# Shaping a nanobody against HupF

The target is HupF, a bacterial hydrogenase assembly protein. The site is a patch of strands and loops mixing hydrophobic and polar side chains.

Target sequence: MCLAIPAKVIELAQDMATVEVGGVHRRISTLMVPELELGDYVITHAGFALHKVQEDDALASLELLRELTEKVPQEGTGE

Starting nanobody: QVKLQESGGGLVQPGESLTLSCAVSVRIDNFNLLGWYRQAPGKQREMVASILDIGILKYLDSVKGRFTVSRDNTKNTVKLQMNSLKPEDTAIYYCNAILEEGGDAYPYWGQGTQVTVSS

Predicted starting complex, target first:
């Protein structure tokens, strides 16, 4: 299962963008989302942006991921 | 080392058809995006038609219903069928491909083929 992690647009040039996820930069095509602007969040696939997501939704998704990776082990409570 | 070479351009009358072909020097199975751009004098290059690896075809609005993009993985070619050509379709047409590697998109371009539709 592929989790759709939002990436933030940090650079735009014509039909390409640089996006960031967790400090990692990637170059992607903006062909599918020509209205993309700096600071927008996008869902990407294999070198291209698929669609823009609202900033609030993107930040919520990123916070949830952070919480899951910082979960404190719970022993004996079943869970 | 990825090379794209267009062919099939020429001079035609309005309403006629042309088929552009793009030969790719490597297997096209793995490309994430294959397609065609065009550039008319004094204008920016614009996307005409694209095939995405997820099976979506995307067309410039002004060519929908007239142009068809297709691929032949056996022959490593991408084709653009252009019907009902108009003078505003006059441009240099470029084959374009994107190969994703390690999370990054790598675009490749052909040298272009001239299409001229007389007015």
């Amino acid at each position: 299962m592929c989790l759709a992690i939002p990436a933030k647009v940090i650079e735009l040039a014509q039909d390409m963008a640089t996006v960031e996820v967790g400090g990692v930069h990637r170059r992607i095509s903006t062909l599918m989302v020509p209205e993309l602007e700096l600071g927008d969040y996008v869902i990407t696939h294999a070198g291209f942006a698929l669609h823009k997501v609202q900033e609030d939704d993107a930040l919520a998704s990123l916070e949830l991921l952070r919480e899951l990776t910082e979960k404190v082990p719970q022993e004996g409570t079943g869970e | 080392q990825v090379k794209l070479q267009e062919s099939g351009g020429g001079l035609v009358q309005p309403g006629e058809s042309l088929t552009l072909s793009c030969a790719v020097s490597v297997r096209i199975d793995n490309f994430n995006l294959l397609g065609w751009y065009r550039q008319a004098p004094g204008k920016q290059r614009e996307m005409v038609a694209s095939i995405l690896d997820i099976g979506i075809l995307k067309y410039l609005d002004s060519v929908k219903g007239r142009f068809t993009v297709s691929r032949d993985n056996t022959k490593n070619t991408v084709k653009l069928q252009m019907n009902s050509l108009k003078p505003e379709d006059t441009a240099i047409y470029y084959c374009n491909a994107i190969l994703e590697e390690g999370g990054d998109a790598y675009p490749y371009w052909g040298q272009g083929t001239q299409v001229t539709v007389s007015s």

All structures and outcomes here are computed, with no measured affinities behind them. Numbering runs sequentially along each chain, not by an antibody scheme. Every swap is in the nanobody, and each step is compared with the template, the best design so far.

## Threonine in place of Leu33

Leu33, in CDR1, rests against target Leu31. What does a smaller, more polar threonine do?

Prediction: The score is about level, and the template stays. Threonine only grazes target Leu31 and Phe48, while binder Asn32 picks up Phe48, perhaps compensating.

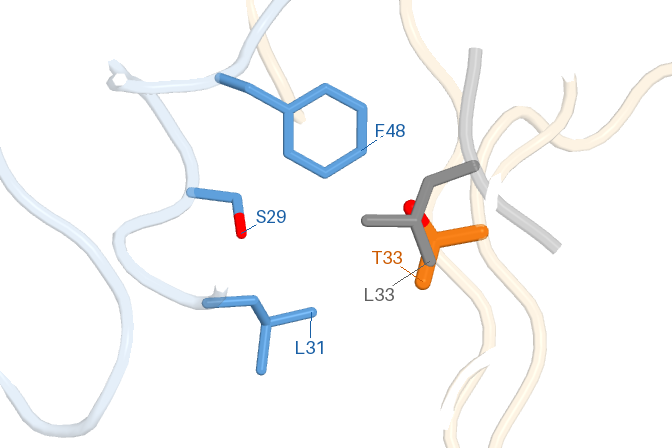
Threonine in place of Leu33 near target Ser29, Leu31 and Phe48, with the old side chain gray, the new orange and the target blue. Only one of the repeated predictions is pictured each time, with dashes for its possible hydrogen bonds; the discussion ignores those that don't recur across predictions.

## Swaps at Leu52, Gly102, Gly103 and Asp104

Leu52 in CDR2 contacts target Met32 and Phe48, while Gly102, Gly103 and Asp104 in CDR3 lie along target Arg26 and Arg27. What if they become asparagine, leucine, tyrosine and tryptophan, respectively?

Prediction: The variant scores below the template, with no reliable pose. Three bulky additions may crowd CDR3.

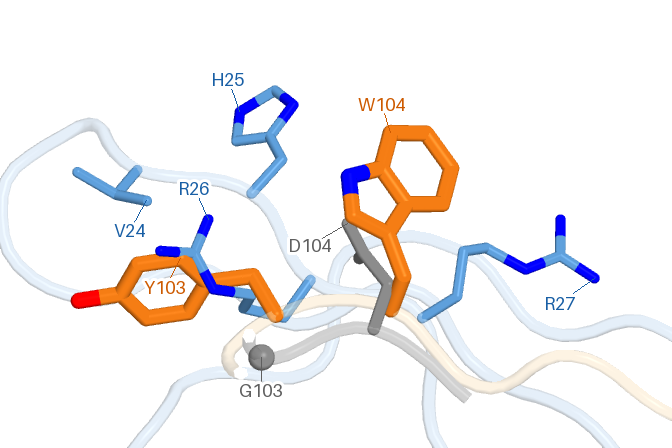
Tyr103 and Trp104 laid onto the template's pose, beside target Val24 to Arg27.

## Glutamine in place of Ser50

Ser50, in CDR2, brushes target Leu31. How does the longer glutamine fare?

Prediction: Little changes, so the template stands. Glutamine finds no lasting partner, and nearby gains and losses seem to cancel.

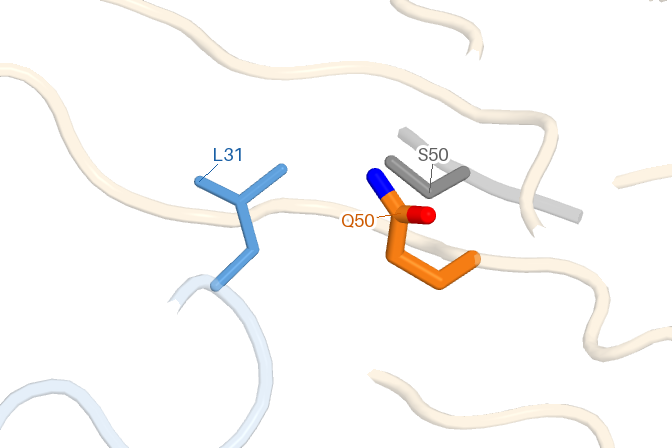
Glutamine in place of Ser50, near target Leu31.

## Swaps at Asn32, Leu33, Ala105 and Pro107

Asn32 touches target Ala46, and Leu33 target Leu31. In CDR3, Ala105 pairs its backbone with target Arg27 and sits against Ile28 and Gly47, while Pro107 skims target Met16. What follows from methionine, isoleucine, tyrosine and isoleucine, respectively?

Prediction: Binding is predicted to be worse, and the pose is uncertain. Tyrosine may overfill alanine's space, though no swap is isolated.

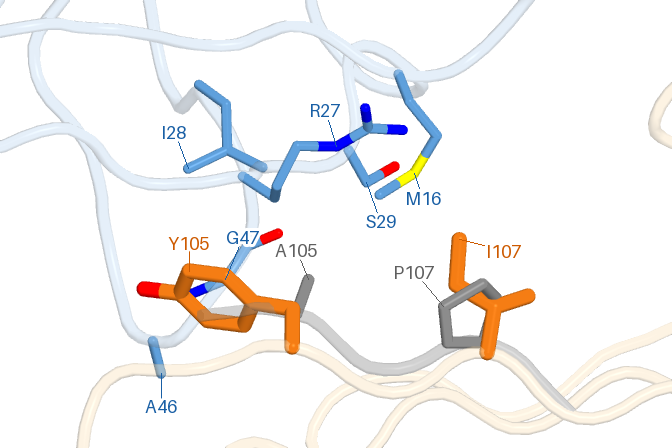
Tyr105 and Ile107 laid onto the template's pose, near target Met16, Arg27, Ile28 and Gly47.

## Swaps at Leu33, Ser50, Leu52 and Pro107

Leu33 and, faintly, Ser50 touch target Leu31; Leu52 meets target Met32 and Phe48; Pro107 skims target Met16. What about isoleucine, asparagine, tyrosine and threonine, in that order?

Prediction: This scores below the template. Without a dependable pose, no contacts explain why.

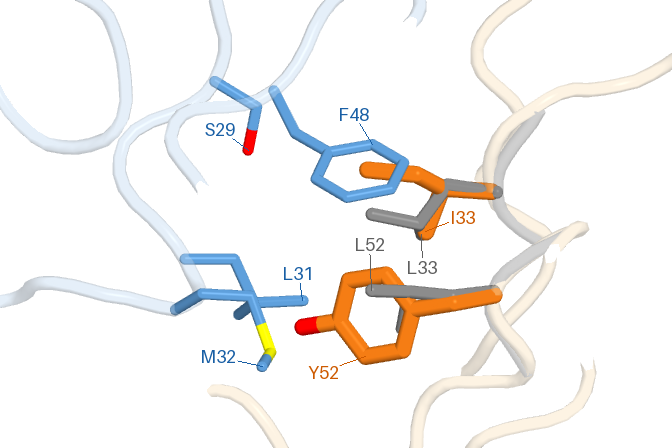
Tyr52 and Ile33 laid onto the template's pose, near target Leu31, Met32 and Phe48.

## Glutamine in place of Asp53 and Gly103

Asp53, in CDR2, hydrogen-bonds to target His45, and Gly103 grazes target Arg26 and Arg27. How do two glutamines compare?

Prediction: They score below the template and yield no trustworthy pose. Losing the short, acidic partner for histidine is one possible cause.

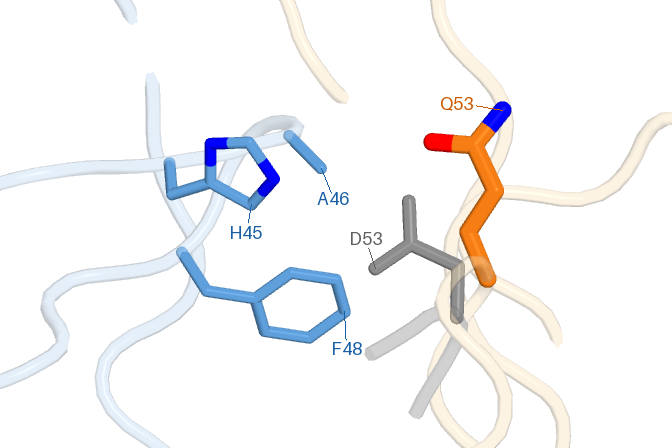
Glutamine in place of Asp53, near target His45, Ala46 and Phe48.

## Swaps at Asn32, Ile98, Gly103 and Pro107

Asn32 leans on target Ala46, while in CDR3 Ile98 brushes target Ser29, Gly103 the two target arginines, and Pro107 target Met16. What happens with glycine, valine, valine and asparagine, respectively?

Prediction: The variant is predicted to bind better and becomes the template. The pose shifts, with Gly32 hardly touching the target. Val98 settles on target Ser29, and Val103 lies against target Arg26 and forms a backbone hydrogen bond with Arg27. Asn107 hydrogen-bonds to target Ser29 and the Asp15 backbone, which proline's side chain cannot do. A better-anchored CDR3 probably helps, but the four swaps share the credit.

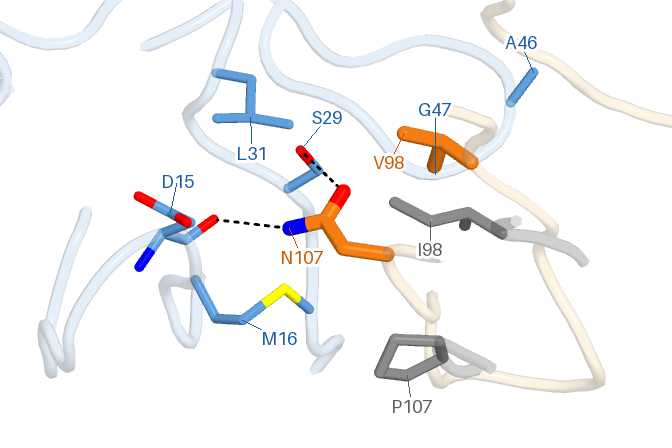
Asn107 and Val98 near target Asp15, Met16, Ser29 and Leu31.

## Tyrosine in place of Gly32, aspartate in place of Glu100

Gly32 skims target Ala46 and Phe48, and Glu100 in CDR3 lies on target Ala46 and Gly47. What comes of enlarging one and shortening the other?

Prediction: The score falls far below the template's, with no credible pose. Tyrosine may crowd this target loop, or aspartate may fall short of it.

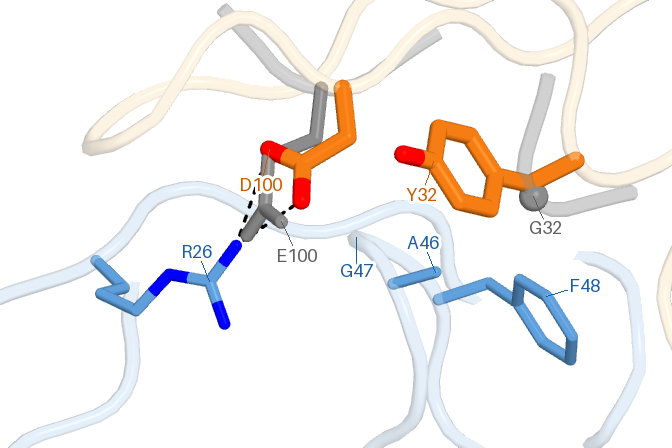
Asp100 and Tyr32 near target Arg26, Ala46, Gly47 and Phe48.

## Swaps at Leu33, Ser50, Val103 and Ala105

Leu33 now contacts target Met32 and Phe48, Ser50 grazes that methionine, and Val103 and Ala105 pair with the target Arg27 backbone. What do alanine, aspartate, leucine and proline do, respectively?

Prediction: Predicted binding is much worse, and the pose is unresolved. Proline lacks a backbone NH and could disrupt the pairing, though the other swaps may contribute.

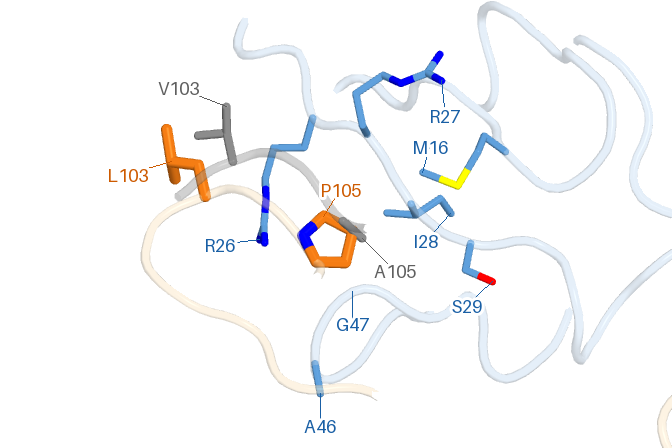
Pro105 and Leu103 near target Arg26, Arg27, Ile28 and Gly47.

## Asparagine in place of Asp104

Asp104 rests on target Arg27. Does its negative charge matter?

Prediction: The two score alike, and the template stays. Asparagine keeps the contact, suggesting that the charge adds little.

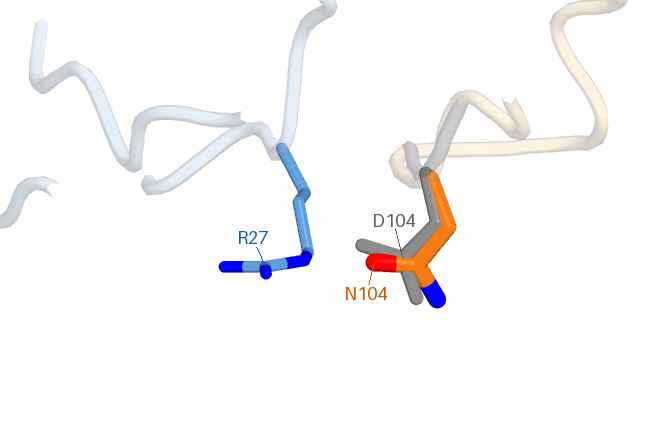
Asparagine in place of Asp104, beside target Arg27.

## Serine in place of Leu33

Leu33 touches target Met32 and Phe48. How does a small hydroxyl side chain compare?

Prediction: It scores below the template. Serine keeps Phe48 but loses Met32, as does binder Lys58. Threonine was tolerated in the earlier pose, but this one may need more hydrophobic bulk.

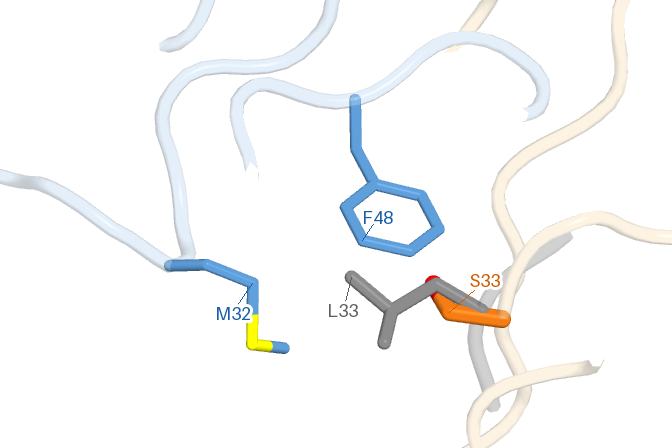
Serine in place of Leu33, near target Met32 and Phe48.

## Serine in place of Gly32, leucine in place of Ala105

Gly32 skims target Ala46 and Phe48, and Ala105 nestles against target Ile28 and Gly47. What if both grow?

Prediction: The pair scores far below the template, without a convincing pose. Either position may be short of room.

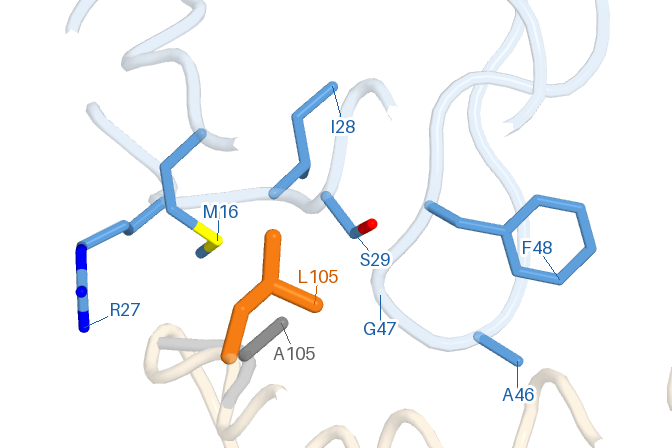
Leu105 laid onto the template's pose, near target Arg27, Ile28 and Gly47.

## Threonine in place of Ile54

Ile54, in CDR2, only just reaches target His45. What does a polar side chain of similar shape do?

Prediction: It scores above the template and replaces it. Threonine touches His45 just as lightly, while binder Val98 gains target Gly47. The contacts explain little; a polar group may simply suit this edge.

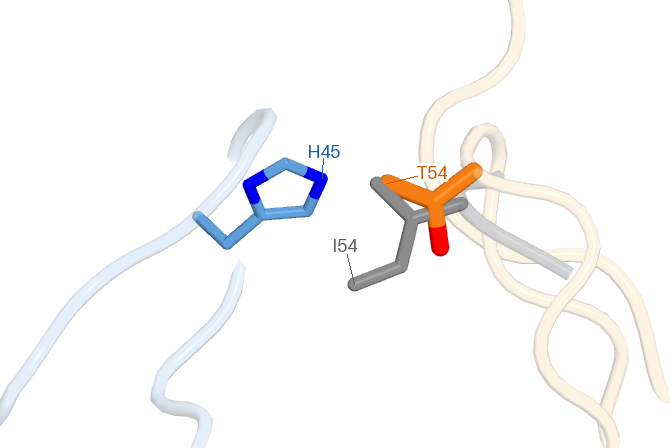
Threonine in place of Ile54, near target His45.

## Leucine in place of Gly32

Gly32 has only slight contact with target Ala46 and Phe48. What does adding a hydrophobic side chain do?

Prediction: The variant is predicted to bind far worse, and no firm pose emerges. This lone swap suggests that the shifted pose needs glycine's small size or backbone freedom.

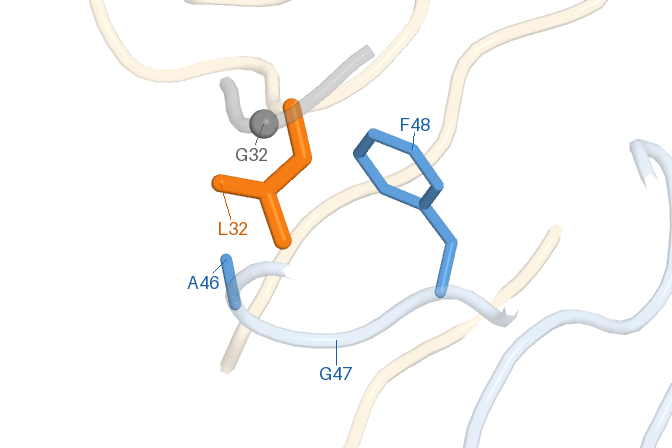
Leucine in place of Gly32, near target Ala46, Gly47 and Phe48.

## Isoleucine in place of Asn96, histidine in place of Asp104

Asn96, at the base of CDR3, brushes target Leu31, and Asp104 rests on target Arg27. How does this pair of swaps fare?

Prediction: It scores far above the template and takes over. Ile96 packs against target Leu31, and histidine keeps the Arg27 contact. In the binder's framework, Tyr37 gains a hydrogen bond to that leucine's backbone, and Met47 meets target Leu31 and Met32. Burying the leucine is a plausible reason, though neither swap is tested alone.

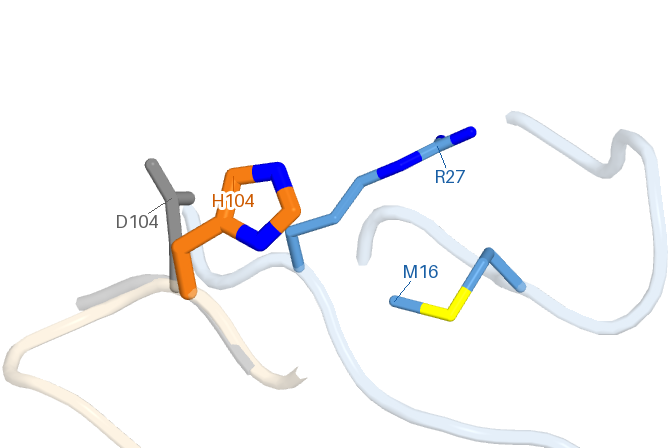
Histidine in place of Asp104, near target Met16 and Arg27.

## Phenylalanine in place of Val103

Val103 lies on target Arg26 and bonds to the Arg27 backbone. What does an aromatic ring change?

Prediction: The score hardly moves, so valine stays. Both contacts persist, and the extra bulk apparently adds nothing.

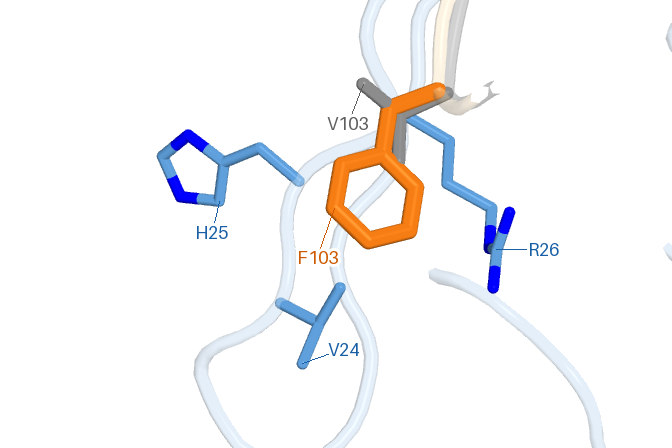
Phenylalanine in place of Val103, near target Val24, His25 and Arg26.

## Tryptophan in place of Gly32, tyrosine in place of Val103

Gly32 skims target Ala46 and Phe48, while Val103 holds target Arg26 and Arg27. What do two aromatics bring?

Prediction: They score far below the template. Trp32 presses on target Ala46 and Phe48, but binder Leu33 and Glu100 lose their hold on that region, and Tyr103 loses the backbone bond. Since phenylalanine is tolerated at 103, tryptophan is the likelier cause.

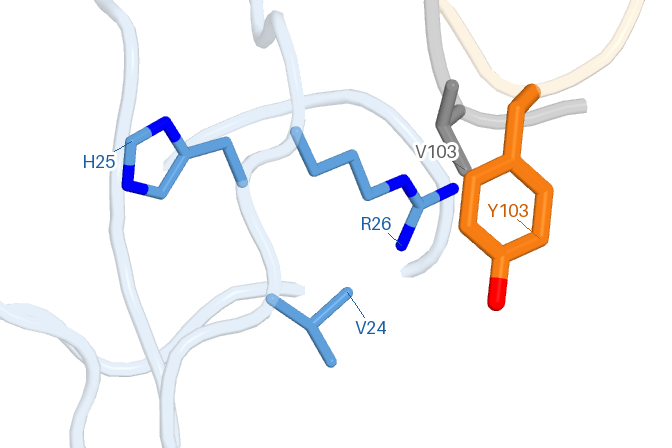
Tyrosine in place of Val103, near target Val24, His25 and Arg26.

## What HupF wants from a binder

The best design carries Gly32, Thr54, Ile96, Val98, Val103, His104 and Asn107. It is predicted to bind far better than the starting nanobody, with a confidently modelled interface.

Final nanobody: QVKLQESGGGLVQPGESLTLSCAVSVRIDNFGLLGWYRQAPGKQREMVASILDTGILKYLDSVKGRFTVSRDNTKNTVKLQMNSLKPEDTAIYYCIAVLEEGVHAYNYWGQGTQVTVSS

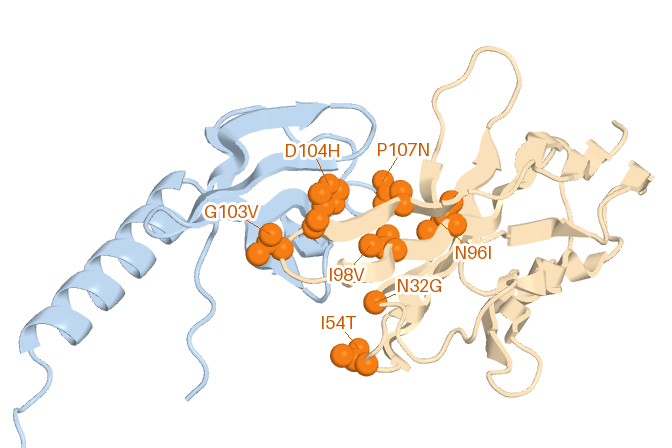
The final complex, with the target pale blue, the binder pale orange and changed side chains as orange spheres.

The predictions favor hydrophobic cover for target Leu31, Met32 and Phe48, supplied by binder Leu33, Tyr37, Met47, Leu52, Ile96 and Trp109. They also favor CDR3 running along the target's strand, with Val103 and a small Ala105 bonded to the Arg27 backbone, Val98 on target Ser29, and Glu100 on target Ala46 and Gly47.

Polar partners complete the modelled interface: binder Asp53 for target His45, Asn107 for target Ser29 and Asp15, and Arg45 in a salt bridge with that aspartate. Binder position 54 prefers threonine to isoleucine, and 104 needs no negative charge.

The predictions argue against replacing the binder's Gly32, especially with anything bulky, and against shrinking Leu33 to serine. Larger residues or proline at 105 also look risky, though they appear only alongside other swaps.